A phenylalanine on a surface loop marks this site on the target, a DUF4304 domain-containing protein from an unclassified Mesorhizobium. The binder was a helical miniprotein of 63 residues. However plausible they seem, the structures and binding effects below were computed, not measured.

Target sequence: MSMDKKELTYLLNDELSRYGFRKKSTTWYRDLQESLQVVDLQKSNFSNLFYANICCVPGGMSVDGLPTPKENKCPIRIRLDSAFPKNKIEIQKALDLDSKEITDDDRATMISIFLRELILPFLENLKDLKNIKHSIESGLLDNGMVYVSAKKFLGISI

Starting binder: SDDEDAEEKQRQVNALLDDLEYELLKLAFAVEQALDPEAVDKAFEIFDRAAEEIKQEIKEVLQ

The binder's first helix ran from that phenylalanine, target Phe46, past the target's strand residues Tyr51 and Arg79 to its Met145–Tyr147 loop. Each mutant was made from, and compared with, the best design so far, called the reference. All substitutions were in the binder, in its first helix unless noted.

## Mutant 1

Leu17→Met replaced a side chain resting on target Phe46. Predicted binding was essentially unchanged. Methionine kept the contact, suggesting that either hydrophobic chain could cover the ring.

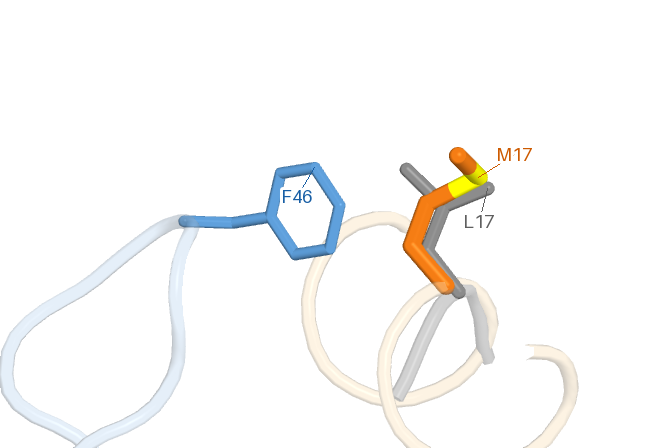
Leu17→Met beside target Phe46, with the old side chain gray, the new one orange and target residues blue. Here and below, any dashes link polar atoms that lie close in one sampled model; a bond that most other predictions lack is treated as absent in the text.

## Mutant 2

Asn14→Arg + Asp18→Pro + Gln33→His altered three hydrogen-bonding residues. Asn14 had bonded to the target's Phe46 backbone, Asp18 to its Ser44, Tyr51 and Arg79, and Gln33 to its Val148 backbone. The mutant was predicted to bind far worse, and could not be placed reliably. Proline disrupts helices, making it a suspect, but the three effects could not be separated.

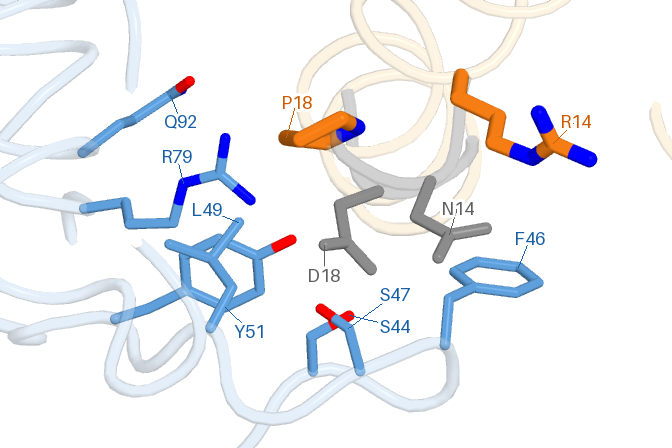
Asp18→Pro and Asn14→Arg near target Ser44, Phe46, Tyr51 and Arg79.

## Mutant 3

In Ala15→Ile + Leu17→Lys + Gln63→Ser, the alanine had grazed target Leu49, Tyr51 and Gln92, the leucine had covered target Phe46, and the terminal glutamine had no lasting partner. The combination was predicted to stabilize the complex and became the reference. Ile15 packed against target Gln92, Lys17 still lay on Phe46, and binder Arg11 gained a salt bridge to target Asp96. No single substitution could be credited.

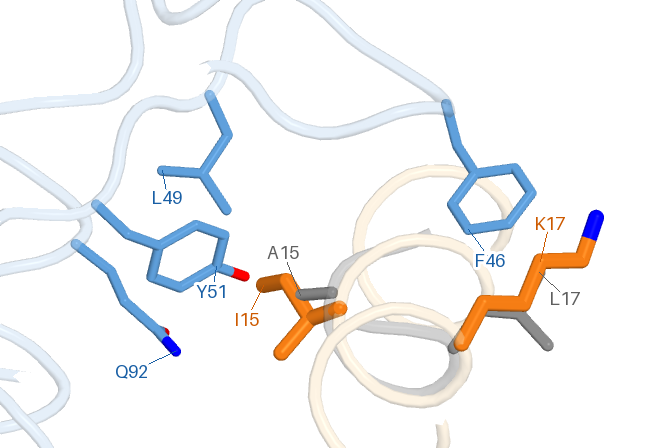
Ala15→Ile and Leu17→Lys with target Phe46, Leu49, Tyr51 and Gln92.

## Mutant 4

Ile15→Met + Glu21→Ile + Phe29→Trp changed residues that had touched, respectively, target Gln92, target Asn45 and Phe46, and the target's Met145–Tyr147 loop. A large destabilization of the complex was predicted. Met15 additionally reached target Leu49, but Ile21 could not keep the hydrogen bond to Asn45, and Trp29 lost Met145. Either loss may have contributed.

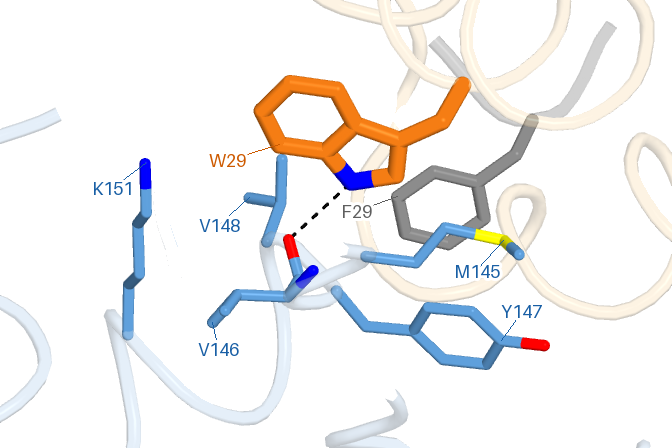
Phe29→Trp against target Met145, Val146 and Tyr147.

## Mutant 5

Ala50→Lys lay in the second helix, where alanine made no persistent target contact. This mutant was predicted to bind better and was carried forward. Lysine found no steady partner either, so the contacts did not explain the gain.

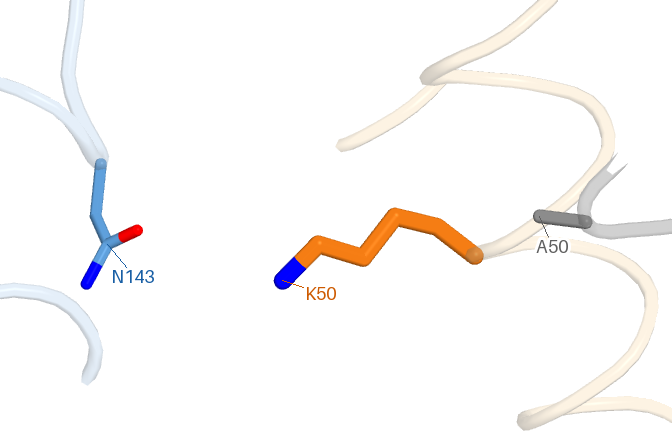
Ala50→Lys and target Asn143, with the old binder laid onto the new pose.

## Mutant 6

Tyr22→Lys removed a tyrosine that packed on target Arg79 and Met145 and hydrogen-bonded to the Arg79 backbone. Alone, it was predicted to destabilize the complex severely. Lysine bonded to target Ser82 but brought positive charge close to Arg79, and binder Lys26 lost its hold on target Asn143 and Gly144. Repulsion probably compounded the loss of the ring and its hydroxyl.

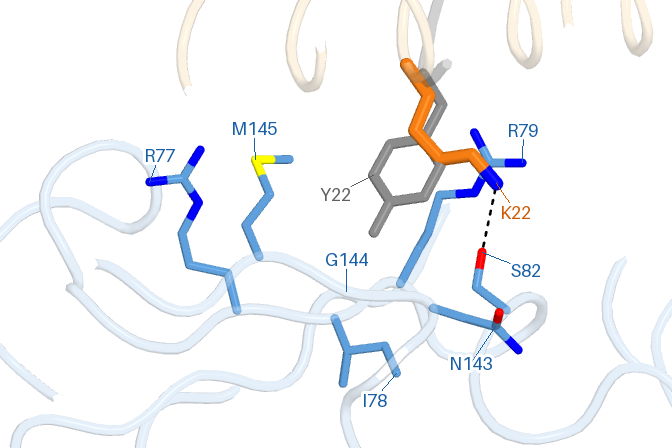
Tyr22→Lys among target Arg79, Ser82, Asn143, Gly144 and Met145.

## Mutant 7

Arg11→Lys + Asp18→Ser + Tyr22→Phe involved Arg11's salt bridges to target Asp96 and Glu101, Asp18's bonds to target Ser44 and Tyr51, and Tyr22's bond to the target Arg79 backbone. Binding was predicted to be much worse, with no trustworthy arrangement of the complex. Shortening the aspartate and deleting the tyrosine hydroxyl may have removed too much polar anchoring, though neither was isolated.

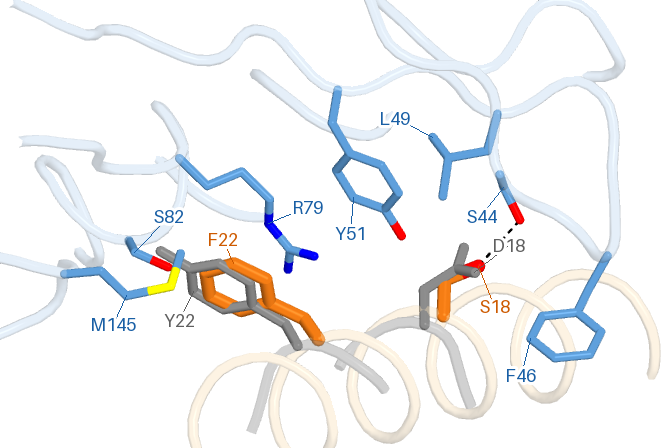
Asp18→Ser and Tyr22→Phe near target Ser44, Tyr51, Arg79 and Met145.

## Mutant 8

Lys17→Ile + Tyr22→Met exchanged the residue on target Phe46 and the tyrosine spanning target Arg79 and Met145. The pair was predicted to bind worse. Ile17 kept its contact, whereas Met22 retained only packing on Arg79, and binder Phe29 also lost Met145. Hydrophobic bulk alone apparently could not replace the tyrosine, although position 17 may have shared the cost.

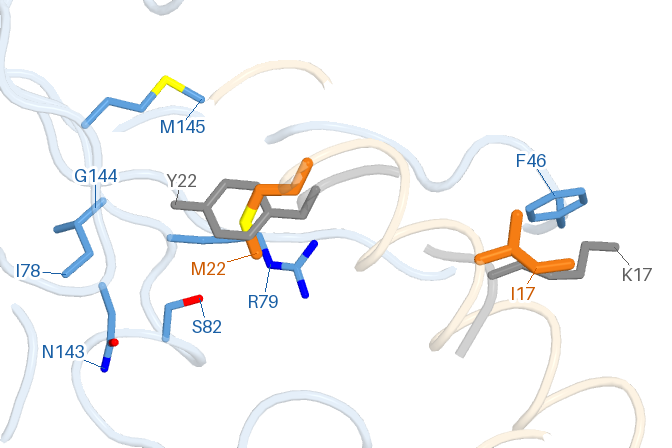
Tyr22→Met and Lys17→Ile with target Phe46, Arg79 and Met145.

## Mutant 9

Glu7→Tyr changed a residue that only brushed target Lys100. The complex was predicted to be about as stable as before. Tyrosine gained a hydrogen bond to the target Asp98 backbone, but such a peripheral bond may do little more than replace one to water.

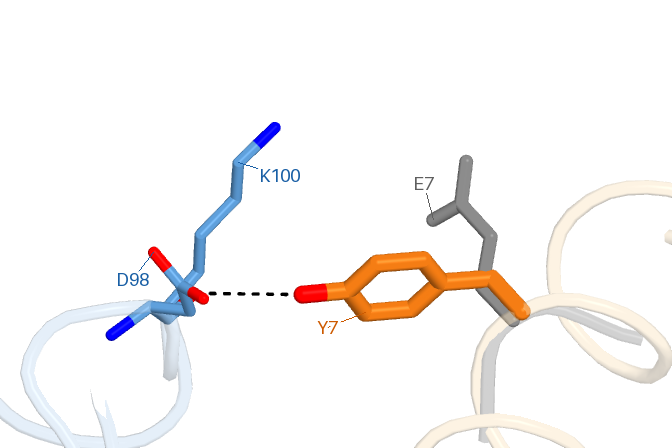
Glu7→Tyr beside target Asp98 and Lys100.

## Mutant 10

Tyr22→Glu + Phe29→Tyr replaced the rings lying on target Arg79 and Met145 and on target Met145–Tyr147, respectively. Together they were predicted to destabilize the complex. Glu22 formed a salt bridge with target Arg77, and Tyr29 bonded to the target Asn72 backbone. However, binder positions 22, 25 and 26 all lost Met145, and the new polar contacts seemingly could not repay that packing.

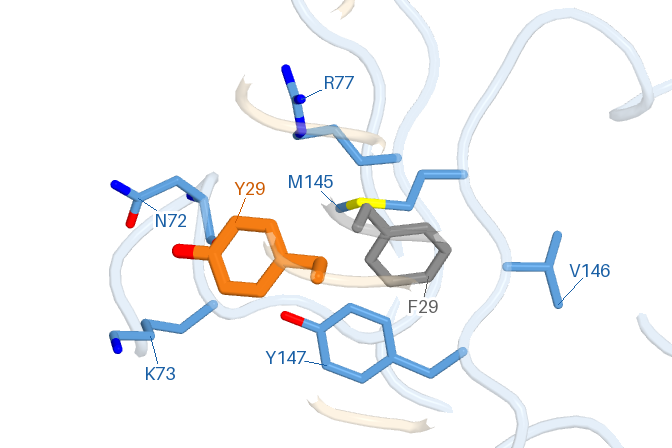
Phe29→Tyr with target Asn72, Met145, Val146 and Tyr147.

## Mutant 11

In Lys17→Ile + Asp18→Phe, the lysine had rested on target Phe46 and the aspartate had hydrogen-bonded to target Ser44 and Tyr51. The prediction was for far worse binding. Phe18 packed on target Ser44, Leu49, Tyr51 and Arg79 but made no hydrogen bonds, and binder Glu21 lost its bond to target Asn45. Covering two hydroxyls with a nonpolar ring was probably costly.

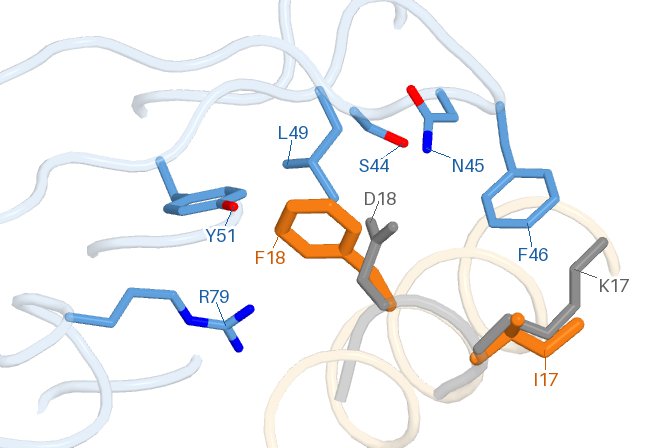
Asp18→Phe and Lys17→Ile near target Ser44, Asn45, Phe46 and Tyr51.

## Mutant 12

Ile15→Ala + Ile46→Thr reverted the residue packed on target Gln92 and changed a second-helix residue with no stable target contact. The pair was predicted to stabilize the complex and became the reference. Ala15 again only skimmed the target, and binder Thr46 gained no partner. The contacts left the improvement unexplained, but bulk at position 15 appeared unnecessary.

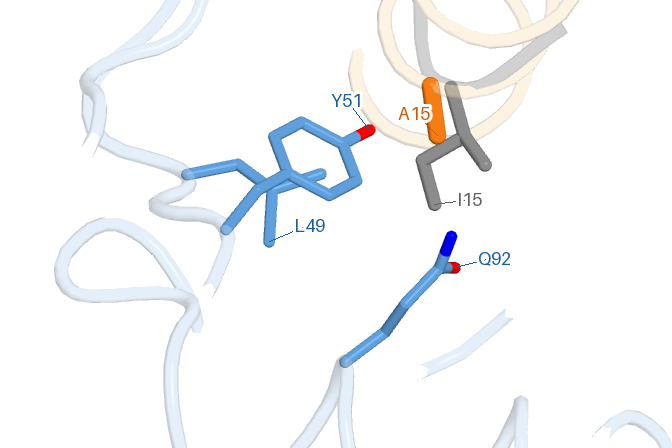
Ile15→Ala facing target Leu49, Tyr51 and Gln92.

## Mutant 13

Asp18→Phe, now alone, removed the carboxylate bonded to target Ser44 and Tyr51. It was predicted to destabilize the complex greatly. The ring packed on both residues without bonding to them, while binder Asn14 and Lys17 lost target Phe46 and binder Glu21 lost target Asn45. This pocket seemed to need a compact hydrogen-bond acceptor, and this substitution could have accounted for mutant 11 by itself.

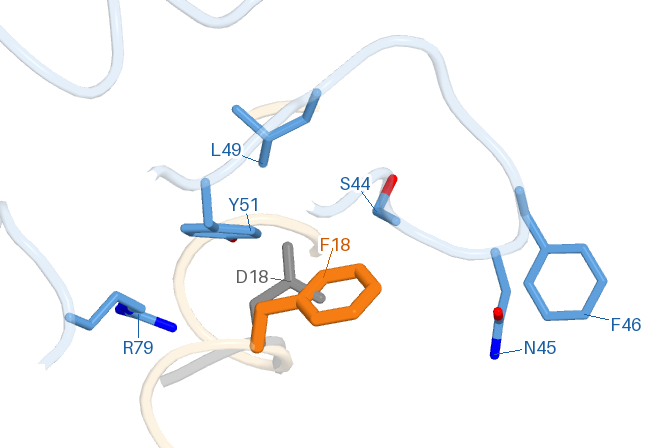
Asp18→Phe with target Ser44, Asn45, Phe46 and Tyr51.

## Mutant 14

Lys42→Arg concerned a second-helix residue that did not consistently touch the target. No appreciable change in binding was predicted. Arginine kept the charge and likewise stayed clear of the interface.

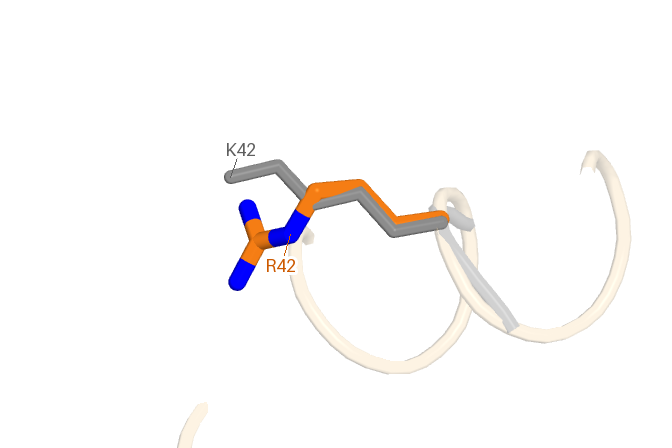
Lys42→Arg, with no target residue close enough to draw.

## Mutant 15

Lys17→Leu + Phe29→Val altered the side chains on target Phe46 and Met145–Tyr147. The mutant was predicted to bind about as well as the reference. Leu17 stayed on Phe46, and Val29 lost Val146 but kept Met145 and Tyr147. Position 29 apparently did not require a ring.

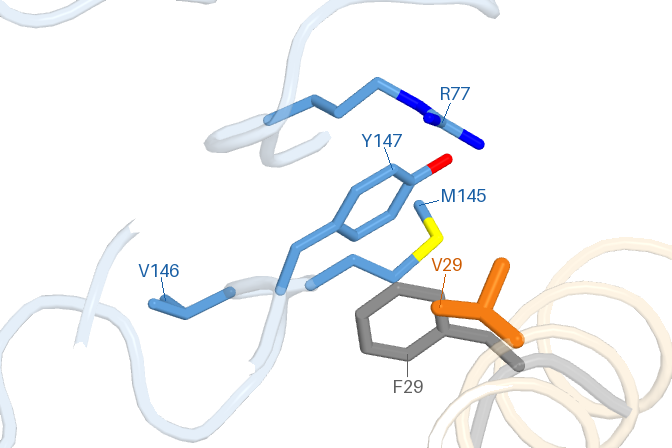
Phe29→Val against target Met145, Val146 and Tyr147.

## Mutant 16

Before Glu7→Asn + Ala15→Phe + Phe29→Ile, positions 7 and 15 had lain near target Lys100 and Gln92, respectively, and Phe29 had covered target Met145–Tyr147. Predicted stability hardly moved. Asn7 had no regular partner, Phe15 packed on target Leu49 and Gln92, and binder Arg11 regained its bridge to target Asp96. Ile29, like valine, held Met145 and Tyr147, which may have been enough.

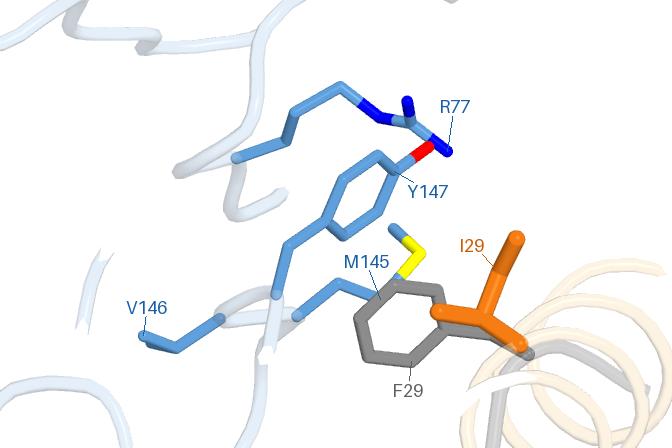
Phe29→Ile beside target Met145, Val146 and Tyr147.

## Mutant 17

Ala15→Ile + Lys17→Thr + Leu25→Arg replaced residues that had grazed target Gln92, lain on target Phe46 and packed on target Met145, respectively. This mutant was predicted to bind much worse. Ile15 made little contact and Thr17 kept Phe46, but Arg25 scarcely reached Met145. Trading hydrophobic packing for a charge was the likeliest cause, though it was not tested alone.

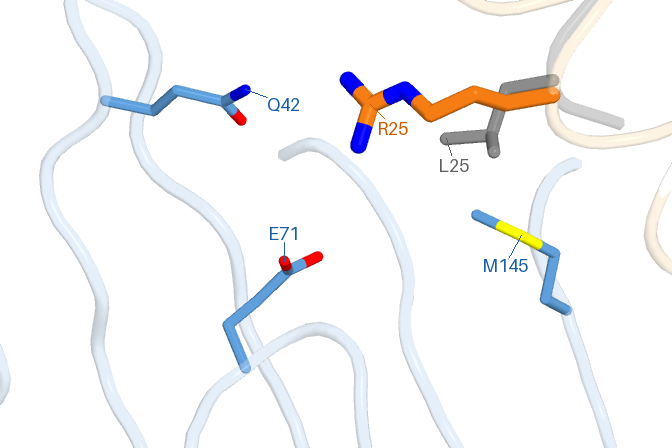
Leu25→Arg near target Gln42, Glu71 and Met145.

## What the predictions favored

The best design was mutant 12, predicted to bind far better than the start. It carried Leu17→Lys + Ile46→Thr + Ala50→Lys + Gln63→Ser, of which only Lys17 steadily touched the target.

Final binder: SDDEDAEEKQRQVNALKDDLEYELLKLAFAVEQALDPEAVDKAFETFDRKAEEIKQEIKEVLS

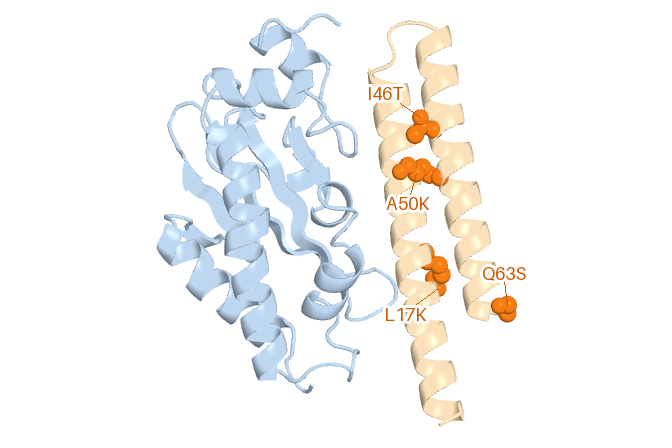
The final complex, with the target pale blue, the binder pale orange and side chains that differ from the start as orange spheres.

The predictions most clearly favored a compact acceptor, aspartate, at binder position 18 for target Ser44 and Tyr51, and tyrosine at 22 to span target Arg79 and Met145 while bonding to the Arg79 backbone. With less certainty, they favored leucine at 25 on Met145, glutamate at 21 for target Asn45, and phenylalanine, valine or isoleucine at 29. Binder Asp19, never varied, kept salt bridges to target Arg79 and Lys88.

Binder position 17 accepted leucine, methionine or lysine, each offering a hydrocarbon stretch to target Phe46, while extra contacts from positions 7 and 15 brought no clear predicted benefit. The changes to avoid were a bulky nonpolar ring at 18, a positive charge or loss of the tyrosine at 22 and, probably, proline within the binding helix or a charge in place of the packing on target Met145.